Nanobody variants against CasB from Oribacterium

The starting design was a 120-residue nanobody (VHH) directed at CasB, a protein of the CRISPR CASCADE complex from Oribacterium. All structures and binding changes here came from a prediction model, not from laboratory measurement.

Target sequence: MDEERKSVDAVMRKIIGEIEPIKTLGSGKALLAGIRDSIGKELTNAPQVWPLLFENLPEEYLGDKARITAEENAIYLSLQIYALMQQGASKSERGEVKSTRNIGESLRILRGDESKAKAMDERFNTMVTAGSFEELAHYLRQMVKILKANIDTPSVDYPKLAKDLFWMQKGKQDNILMDWARAYYQTFQKSTVEKENTNE

Starting design: EVQLVESGGGLVQPGGSLTLSCAASGFTFSRYIMAWYRQAPGKKRELVAGVSTKGGIRFMDSVKGRFTISRDNAKNSVYLQMNSLRAEDTAVYYCAAFGLGPGGTFYEYWGQGTLVTVSS

The predicted pose of the binder on its target:
């Protein structure tokens, strides 16, 4: 059995591709609402997500035991984040889901409001120091809700998010959370000295 | 009309075996995920095992290594083989089907349940 394992980001991209064409239709809105209603439930208690998830997962991702696989868990959380971000979305989205370095880059824009930046940094730091995957997931959903509420056209790379969430469960948590932090704390570009004094 | 009809329940001694069957009609069976749930008195209904449309999904918790699930799309049936039964396996067992219809509409169907009693 030497078949190459499909990557989590490719599988997540396929799932988004199934939802995007119907997301503004009544049935697509109901599907997304069902995904949001799964928040706080183990996947085993969220059968409304199963047909979408399991029709699109390669067989090697599927568990044969009661405990869900790291792949299932990563895609499930990333799908919930996607559904949260689609709630009440404007029709004027330009193009497709946009590629970013990681979710830290997506959340960085919340630091742009100086009056709230300290509070956002405290929330981000709480998330990246969470003691379990479940705690991290909770804080991630909270920050994403804040992102959606405050930013008109936020960019999230859901396939990349799913890949990161998978590898966190496979012993890469410290590296991935460091990369999220590097992207989140990257400074905004300030005006140059040349711009300030070009009229002398 | 959709029907899921369970059979094979009954009284069995600890260590014994039973096979539960669920015969389905009124929907395209091969396009639905099939599952067995159980509910003991005073407890919440819990997933026992499931099998996807691709044949590869099974969720088994406390029944690991004792129960197996299979489906036969030609007979529109799903089976739960229960071995090494214990008193804590006593419950009403329900067959369930989950699927997406046109446009992403979620459908779920449930049987009436079959009682399994494991008594010493």
């Amino acid at each position: 059995m030497d078949e190459e394992r499909k990557s989590v980001d490719a599988v997540m991209r396929k799932i988004i591709g199934e939802i995007e064409p119907i997301k503004t239709l009544g049935s697509g809105k109901a599907l997304l609402a069902g995904i949001r209603d799964s928040i706080g439930k183990e996947l085993t208690n969220a059968p409304q997500v199963w047909p979408l998830l399991f029709e699109n997962l390669p067989e090697e991702y599927l568990g044969d035991k009661a405990r869900i696989t790291a792949e299932e868990n990563a895609i499930y959380l990333s799908l919930q984040i996607y559904a949260l971000m689609q709630q009440g979305a404007s029709k004027s989205e330009r193009g497709e889901v946009k590629s970013t370095r990681n979710i830290g880059e997506s959340l960085r824009i919340l630091r742009g409001d100086e009056s709230k930046a300290k509070a956002m940094d405290e929330r981000f730091n709480t998330m990246v120091t969470a003691g379990s995957f479940e705690e991290l997931a909770h804080y991630l959903r909270q920050m994403v809700k804040i992102l959606k509420a405050n930013i008109d056209t936020p960019s999230v790379d859901y396939p990349k998010l799913a890949k990161d969430l998978f590898w966190m469960q496979k012993g890469k948590q410290d590296n991935i959370l460091m990369d999220w932090a590097r992207a989140y704390y990257q400074t905004f570009q300030k005006s140059t000295v040349e711009k300030e004094n070009t009229n002398e | 009309e959709v029907q899921l009809v369970e059979s094979g329940g009954g009284l069995v001694q600890p260590g014994g075996s039973l096979t539960l069957s669920c015969a389905a009609s009124g929907f395209t069976f091969s396009r639905y995920i099939m599952a067995w749930y159980r509910q003991a008195p005073g407890k919440k209904r819990e997933l026992v095992a499931g099998v996807s449309t691709k044949g590869g999904i099974r969720f088994m918790d406390s029944v690991k290594g004792r129960f197996t699930i299979s489906r036969d799309n030609a007979k529109n049936s799903v089976y739960l083989q229960m071995n090494s039964l214990r008193a804590e396996d006593t419950a009403v067992y329900y067959c369930a089907a989950f699927g997406l219809g046109p446009g992403g509409t979620f459908y779920e169907y449930w049987g009436q349940g079959t009682l399994v009693t494991v008594s010493s």

Residues are numbered sequentially along each chain, not by an antibody scheme. The nanobody sat on a largely nonpolar helical patch. Its CDR1 residue I33 lay against target W50, P51 and F54, and its framework L47 against target T44 and W50. From CDR3, F98 covered target P47 and W50, L100 met target P51 and L52, and F106 rested on target P47, Q48 and P51. The backbone of binder G103 hydrogen-bonded to target S27, while K54 in CDR2 bonded to the backbone of target E55 and L57. This design was the first parent sequence, and a parent was kept until a variant outranked it.

Trial 1, A to Y at position 35, was predicted to bind far worse. This CDR1 alanine had only grazed target W50, and with tyrosine the model could not place the nanobody reliably. There was probably too little room for a ring.

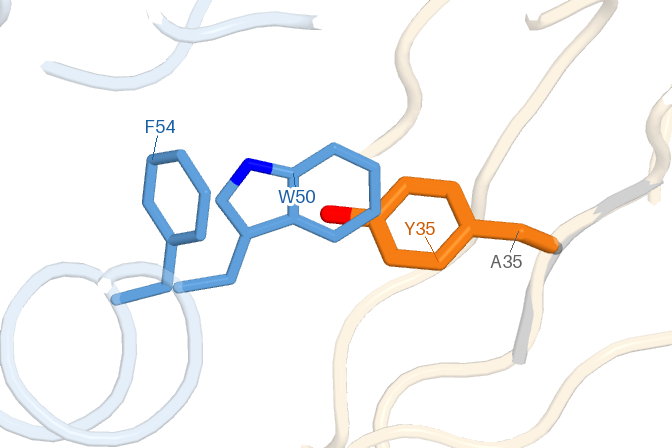
A to Y at position 35, overlaid on the parent's pose near target W50 and F54, with the old side chain gray, the new one orange and target residues blue. Only one of the repeated predictions is pictured each time, with dashes for its possible hydrogen bonds; the discussion ignores those that don't recur across predictions.

Trial 2 combined R to F at position 58 with L to E at position 100 and ranked far lower. Binder R58, in CDR2, had brushed target G63 and K65, while L100 had covered target P51 and L52. No dependable pose emerged. A charge against that nonpolar pair was a plausible cost, though the replacements were not separated.

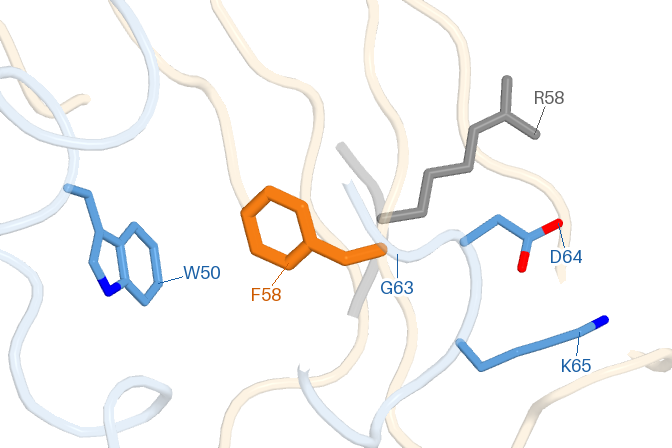
R to F at position 58, overlaid on the parent's pose near target W50, G63, D64 and K65.

In trial 3, I to F at position 33 was predicted to impair binding severely. Isoleucine had fitted against the rings of target W50, P51 and F54. Phenylalanine left the docking uncertain, suggesting that it was too large or the wrong shape.

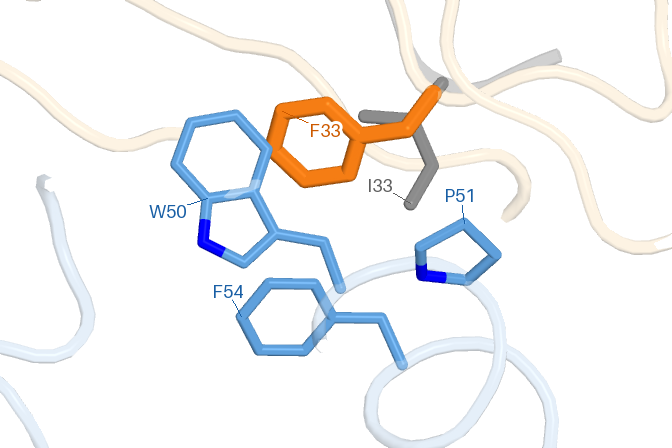
I to F at position 33, with target W50, P51 and F54.

Trial 4, T to R at position 53 with R to E at position 58, scored far below the parent sequence. Both CDR2 residues had been marginal, T53 near target E55 and R58 near target G63 and K65. The variant had no reliable pose, which such light contacts did not explain.

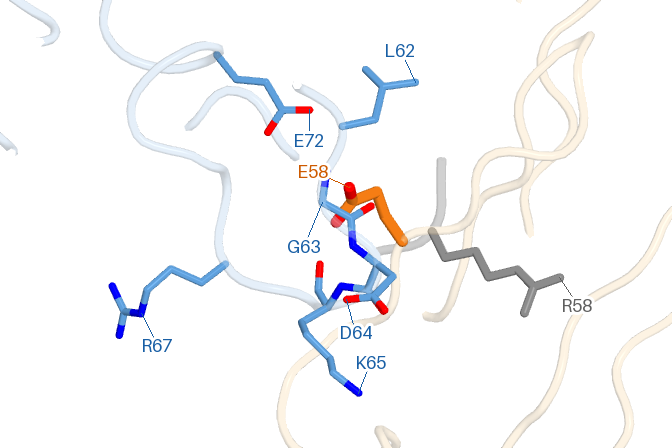
R to E at position 58, overlaid on the parent's pose near target L62 through K65, R67 and E72.

Trial 5 paired I to L at position 57 with G to Y at position 104 and was predicted to improve binding. Binder I57 had skimmed target G63, whereas leucine lay against target D64. In CDR3, glycine had hardly reached target S27 and L31, but tyrosine spread over target E18, I22 and L31 and hydrogen-bonded to that glutamate. Binder K54 stopped leaning on target E55. A ring bearing a hydroxyl seemed suited to this mixed surface, though neither replacement could be credited alone. Both entered the parent sequence.

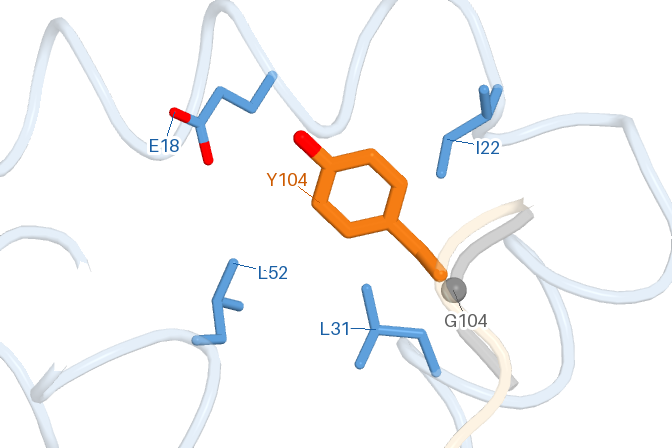
G to Y at position 104, with target E18, I22, L31 and L52.

Trial 6, I to W at position 33 with F to M at position 106, ranked far lower. Binder I33 had contacted target W50 and F54, and F106 had covered target P47, Q48 and P51. The model found no convincing placement. Crowding at 33, loss of the ring at 106, or both could have been responsible.

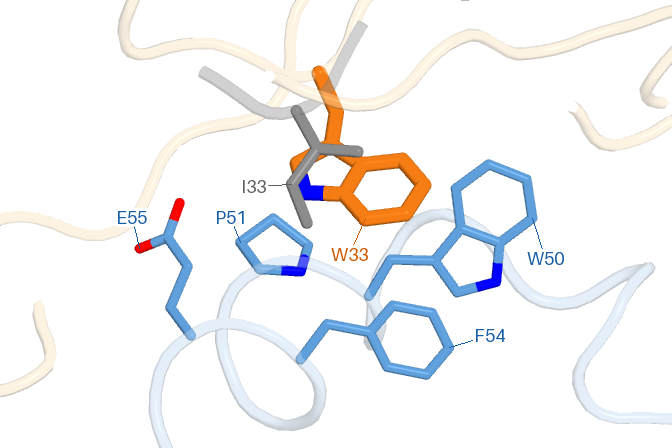
I to W at position 33, with target W50, P51, F54 and E55.

With F to I at position 98, trial 7 was predicted to bind much worse. Isoleucine still met target P47 and W50 and added P51, while binder I33 and S52 gained target P51 and F54, respectively. Binder R58 lost a hydrogen bond that the parent made to the backbone of target R67. The added contacts did not compensate, perhaps because a flat ring matched proline and tryptophan better.

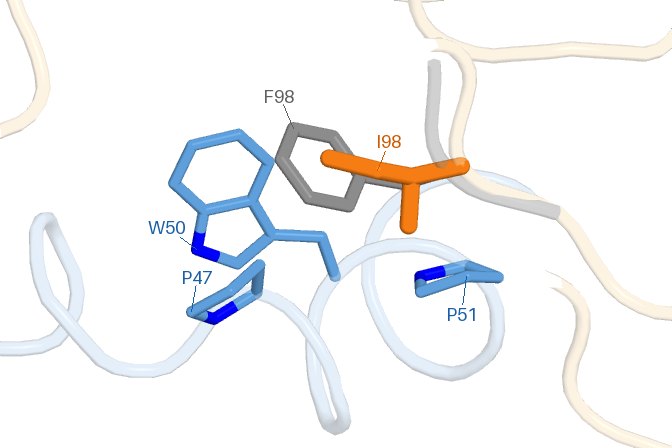
F to I at position 98, with target P47, W50 and P51.

Trial 8, I to L at position 33, scored far below the parent sequence. Leucine touched the same target residues, W50 and F54, while binder R58 gained target F54 and lost its bond to target R67. Since the two side chains are isomers, the position of the branch may have mattered.

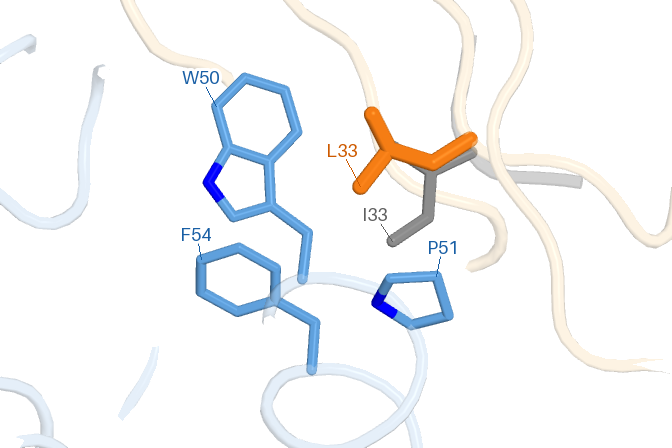
I to L at position 33, with target W50, P51 and F54.

In trial 9, G to R at position 56 and R to Y at position 58 were together predicted to impair binding greatly. Binder G56 had only brushed target L62. The new arginine lay along target L62 and E72 and took over the former interactions of binder R58, a salt bridge to target E72 and a bond to the target R67 backbone. Tyrosine met target F54 and I68, and binder I33 gained target P51. These reasonable-looking contacts left the drop unexplained.

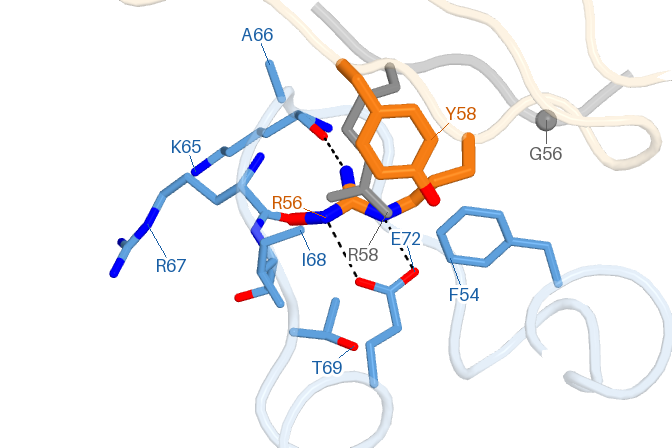
G to R at position 56 and R to Y at position 58, with target F54, K65 through T69, and E72.

Trial 10, G to W at position 99, ranked far lower. This CDR3 glycine had grazed target P51, and tryptophan found no consistent partner. Binder I33 and S52 gained target P51 and F54, respectively, but K54 lost its bond to the target E55 backbone. The loop may have needed glycine's small size or flexibility.

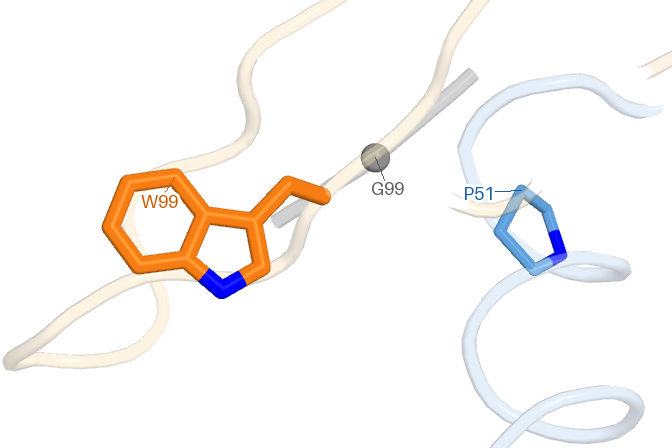
G to W at position 99, with target P51.

Trial 11, L to I at position 57 with G to T at position 103, scored above the parent sequence. The restored isoleucine only skimmed target G63, D64 and K65, and threonine kept glycine's backbone bond to target S27. Binder I33 regained target P51, while R58 lost its bond to target R67. The contacts offered no clear reason for the gain, although threonine might have stiffened CDR3. Both replacements were carried forward.

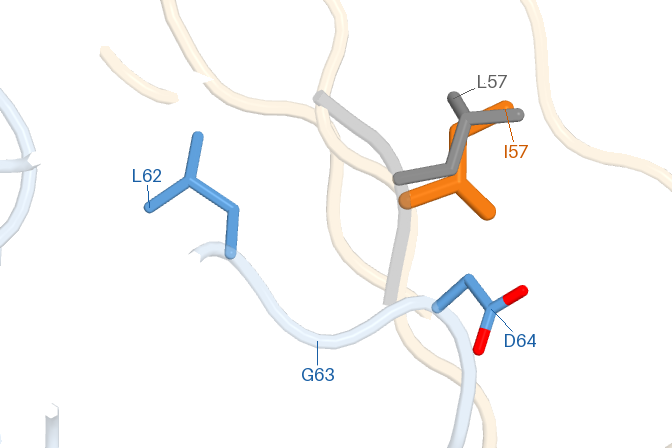
L to I at position 57, with target L62, G63 and D64.

Trial 12 joined F to L at position 59 with F to I at position 98 and was predicted to bind far worse. In CDR2, F59 had shared a backbone hydrogen bond with target A66, whereas leucine merely brushed target K65 and A66. Binder residue 98 kept target W50 but exchanged P47 for P51, and binder Y104 left target L31. Given trial 7, the replacement at 98 could have been enough to cause the drop.

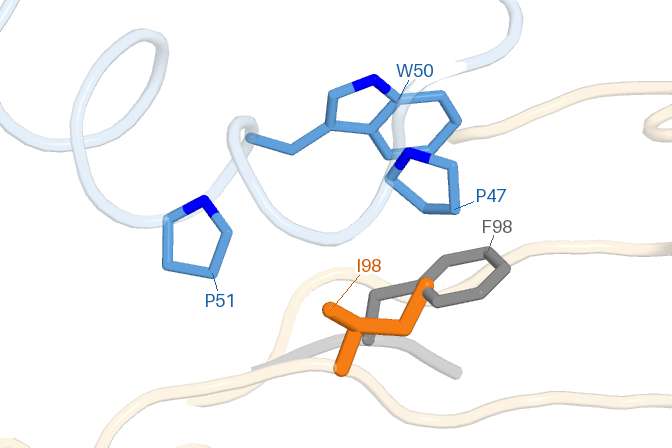
F to I at position 98, with target P47, W50 and P51.

In trial 13, I to T at position 57 ranked lower. Both side chains made only glancing contact around target G63 and D64, and binder Y104 lost target L31. The local contacts did not show why the smaller, polar residue fared worse.

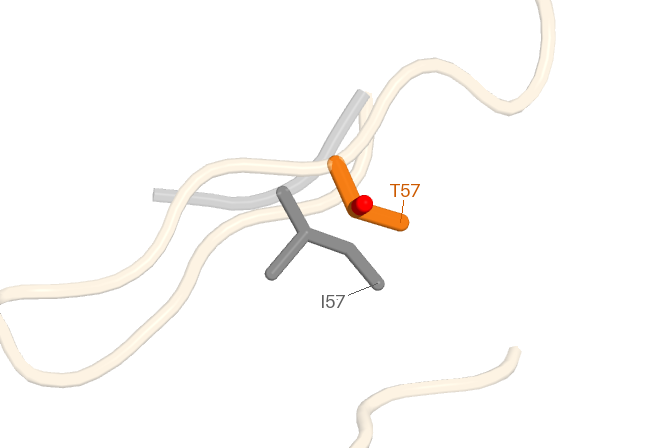
I to T at position 57, with no target residue near enough to draw.

Trial 14, R to I at position 58, was predicted to bind better. Arginine had lain against target F54, K65 and A66, with a bond to the target K65 backbone and a salt bridge to target E72. Isoleucine instead nestled against target F54 and L62, and neighboring binder F59 gained target T44, W50 and F54. Binder I33 lost target P51, K54 its bond to target E55, and Y104 its packing against target E18. A more continuous nonpolar cluster apparently outweighed these losses. This variant became the parent sequence.

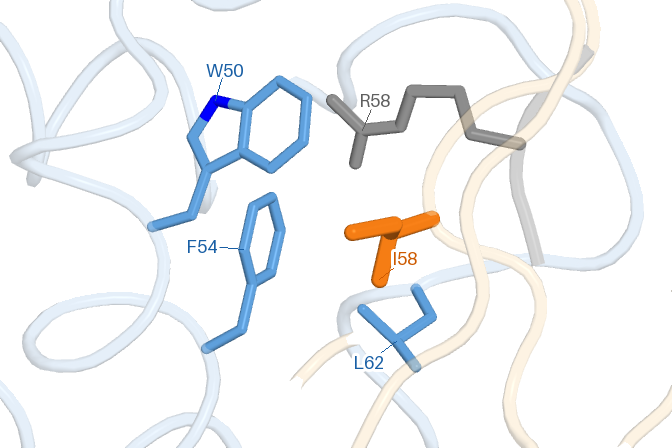
R to I at position 58, with the old binder overlaid on the new pose near target W50, F54 and L62.

Trial 15, F to Y at position 59, was predicted to impair binding severely. Phenylalanine had sat among target L43, T44, W50 and F54, whereas tyrosine only grazed target K65 and A66. Binder I58 lost target F54, although I33 regained target P51 and K54 reached target L62 and bonded to the target L57 backbone. The nonpolar site probably could not accommodate the hydroxyl.

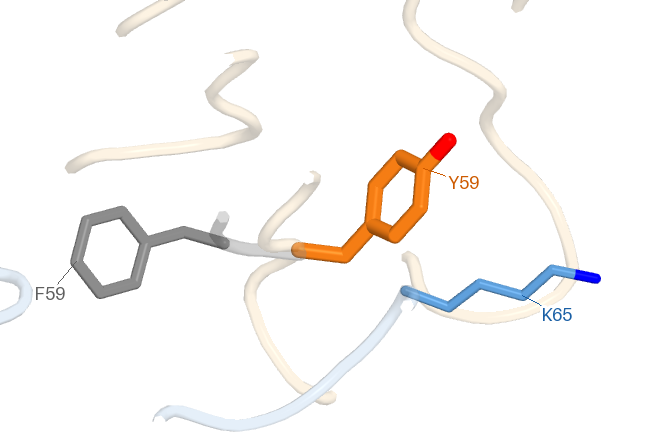
F to Y at position 59, with the old binder overlaid on the new pose near target K65.

Trial 16, I to F at position 33 with F to W at position 106, scored far below the parent sequence. Binder I33 had met target W50 and F54, and F106 target P47, Q48 and P51, but the variant could not be placed with confidence. Phenylalanine at 33 had done this alone in trial 3, so the effect of tryptophan remained unknown.

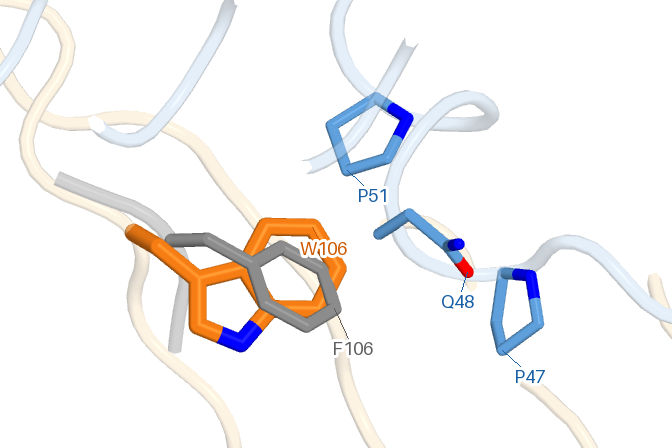
F to W at position 106, with target P47, Q48 and P51.

The best design came from trial 14. It carried I58, T103 and Y104, ranked far higher than the start and had a confidently predicted interface.

Final design: EVQLVESGGGLVQPGGSLTLSCAASGFTFSRYIMAWYRQAPGKKRELVAGVSTKGGIIFMDSVKGRFTISRDNAKNSVYLQMNSLRAEDTAVYYCAAFGLGPTYTFYEYWGQGTLVTVSS

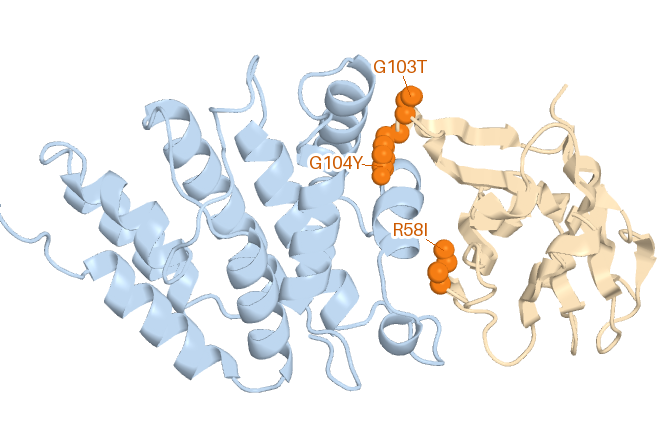
The final complex, with the target pale blue, the binder pale orange and side chains that differ from the start as orange spheres.

Against this target, the predictions favor closely fitted nonpolar side chains around target P47, W50, P51 and F54. Single replacements support isoleucine at binder positions 33, 57 and 58, phenylalanine at 59 and 98, and small residues at 35 and 99. Binder L47, L100 and F106 complete the modelled core, though none was tested alone. At the edge, the predictions favor designs with T103 bonding through its backbone to target S27 and Y104 reaching target I22, each introduced as part of a pair. They disfavor large rings at 33, 35 and 99, and even modest changes within the core, such as leucine at 33, tyrosine at 59 or isoleucine at 98.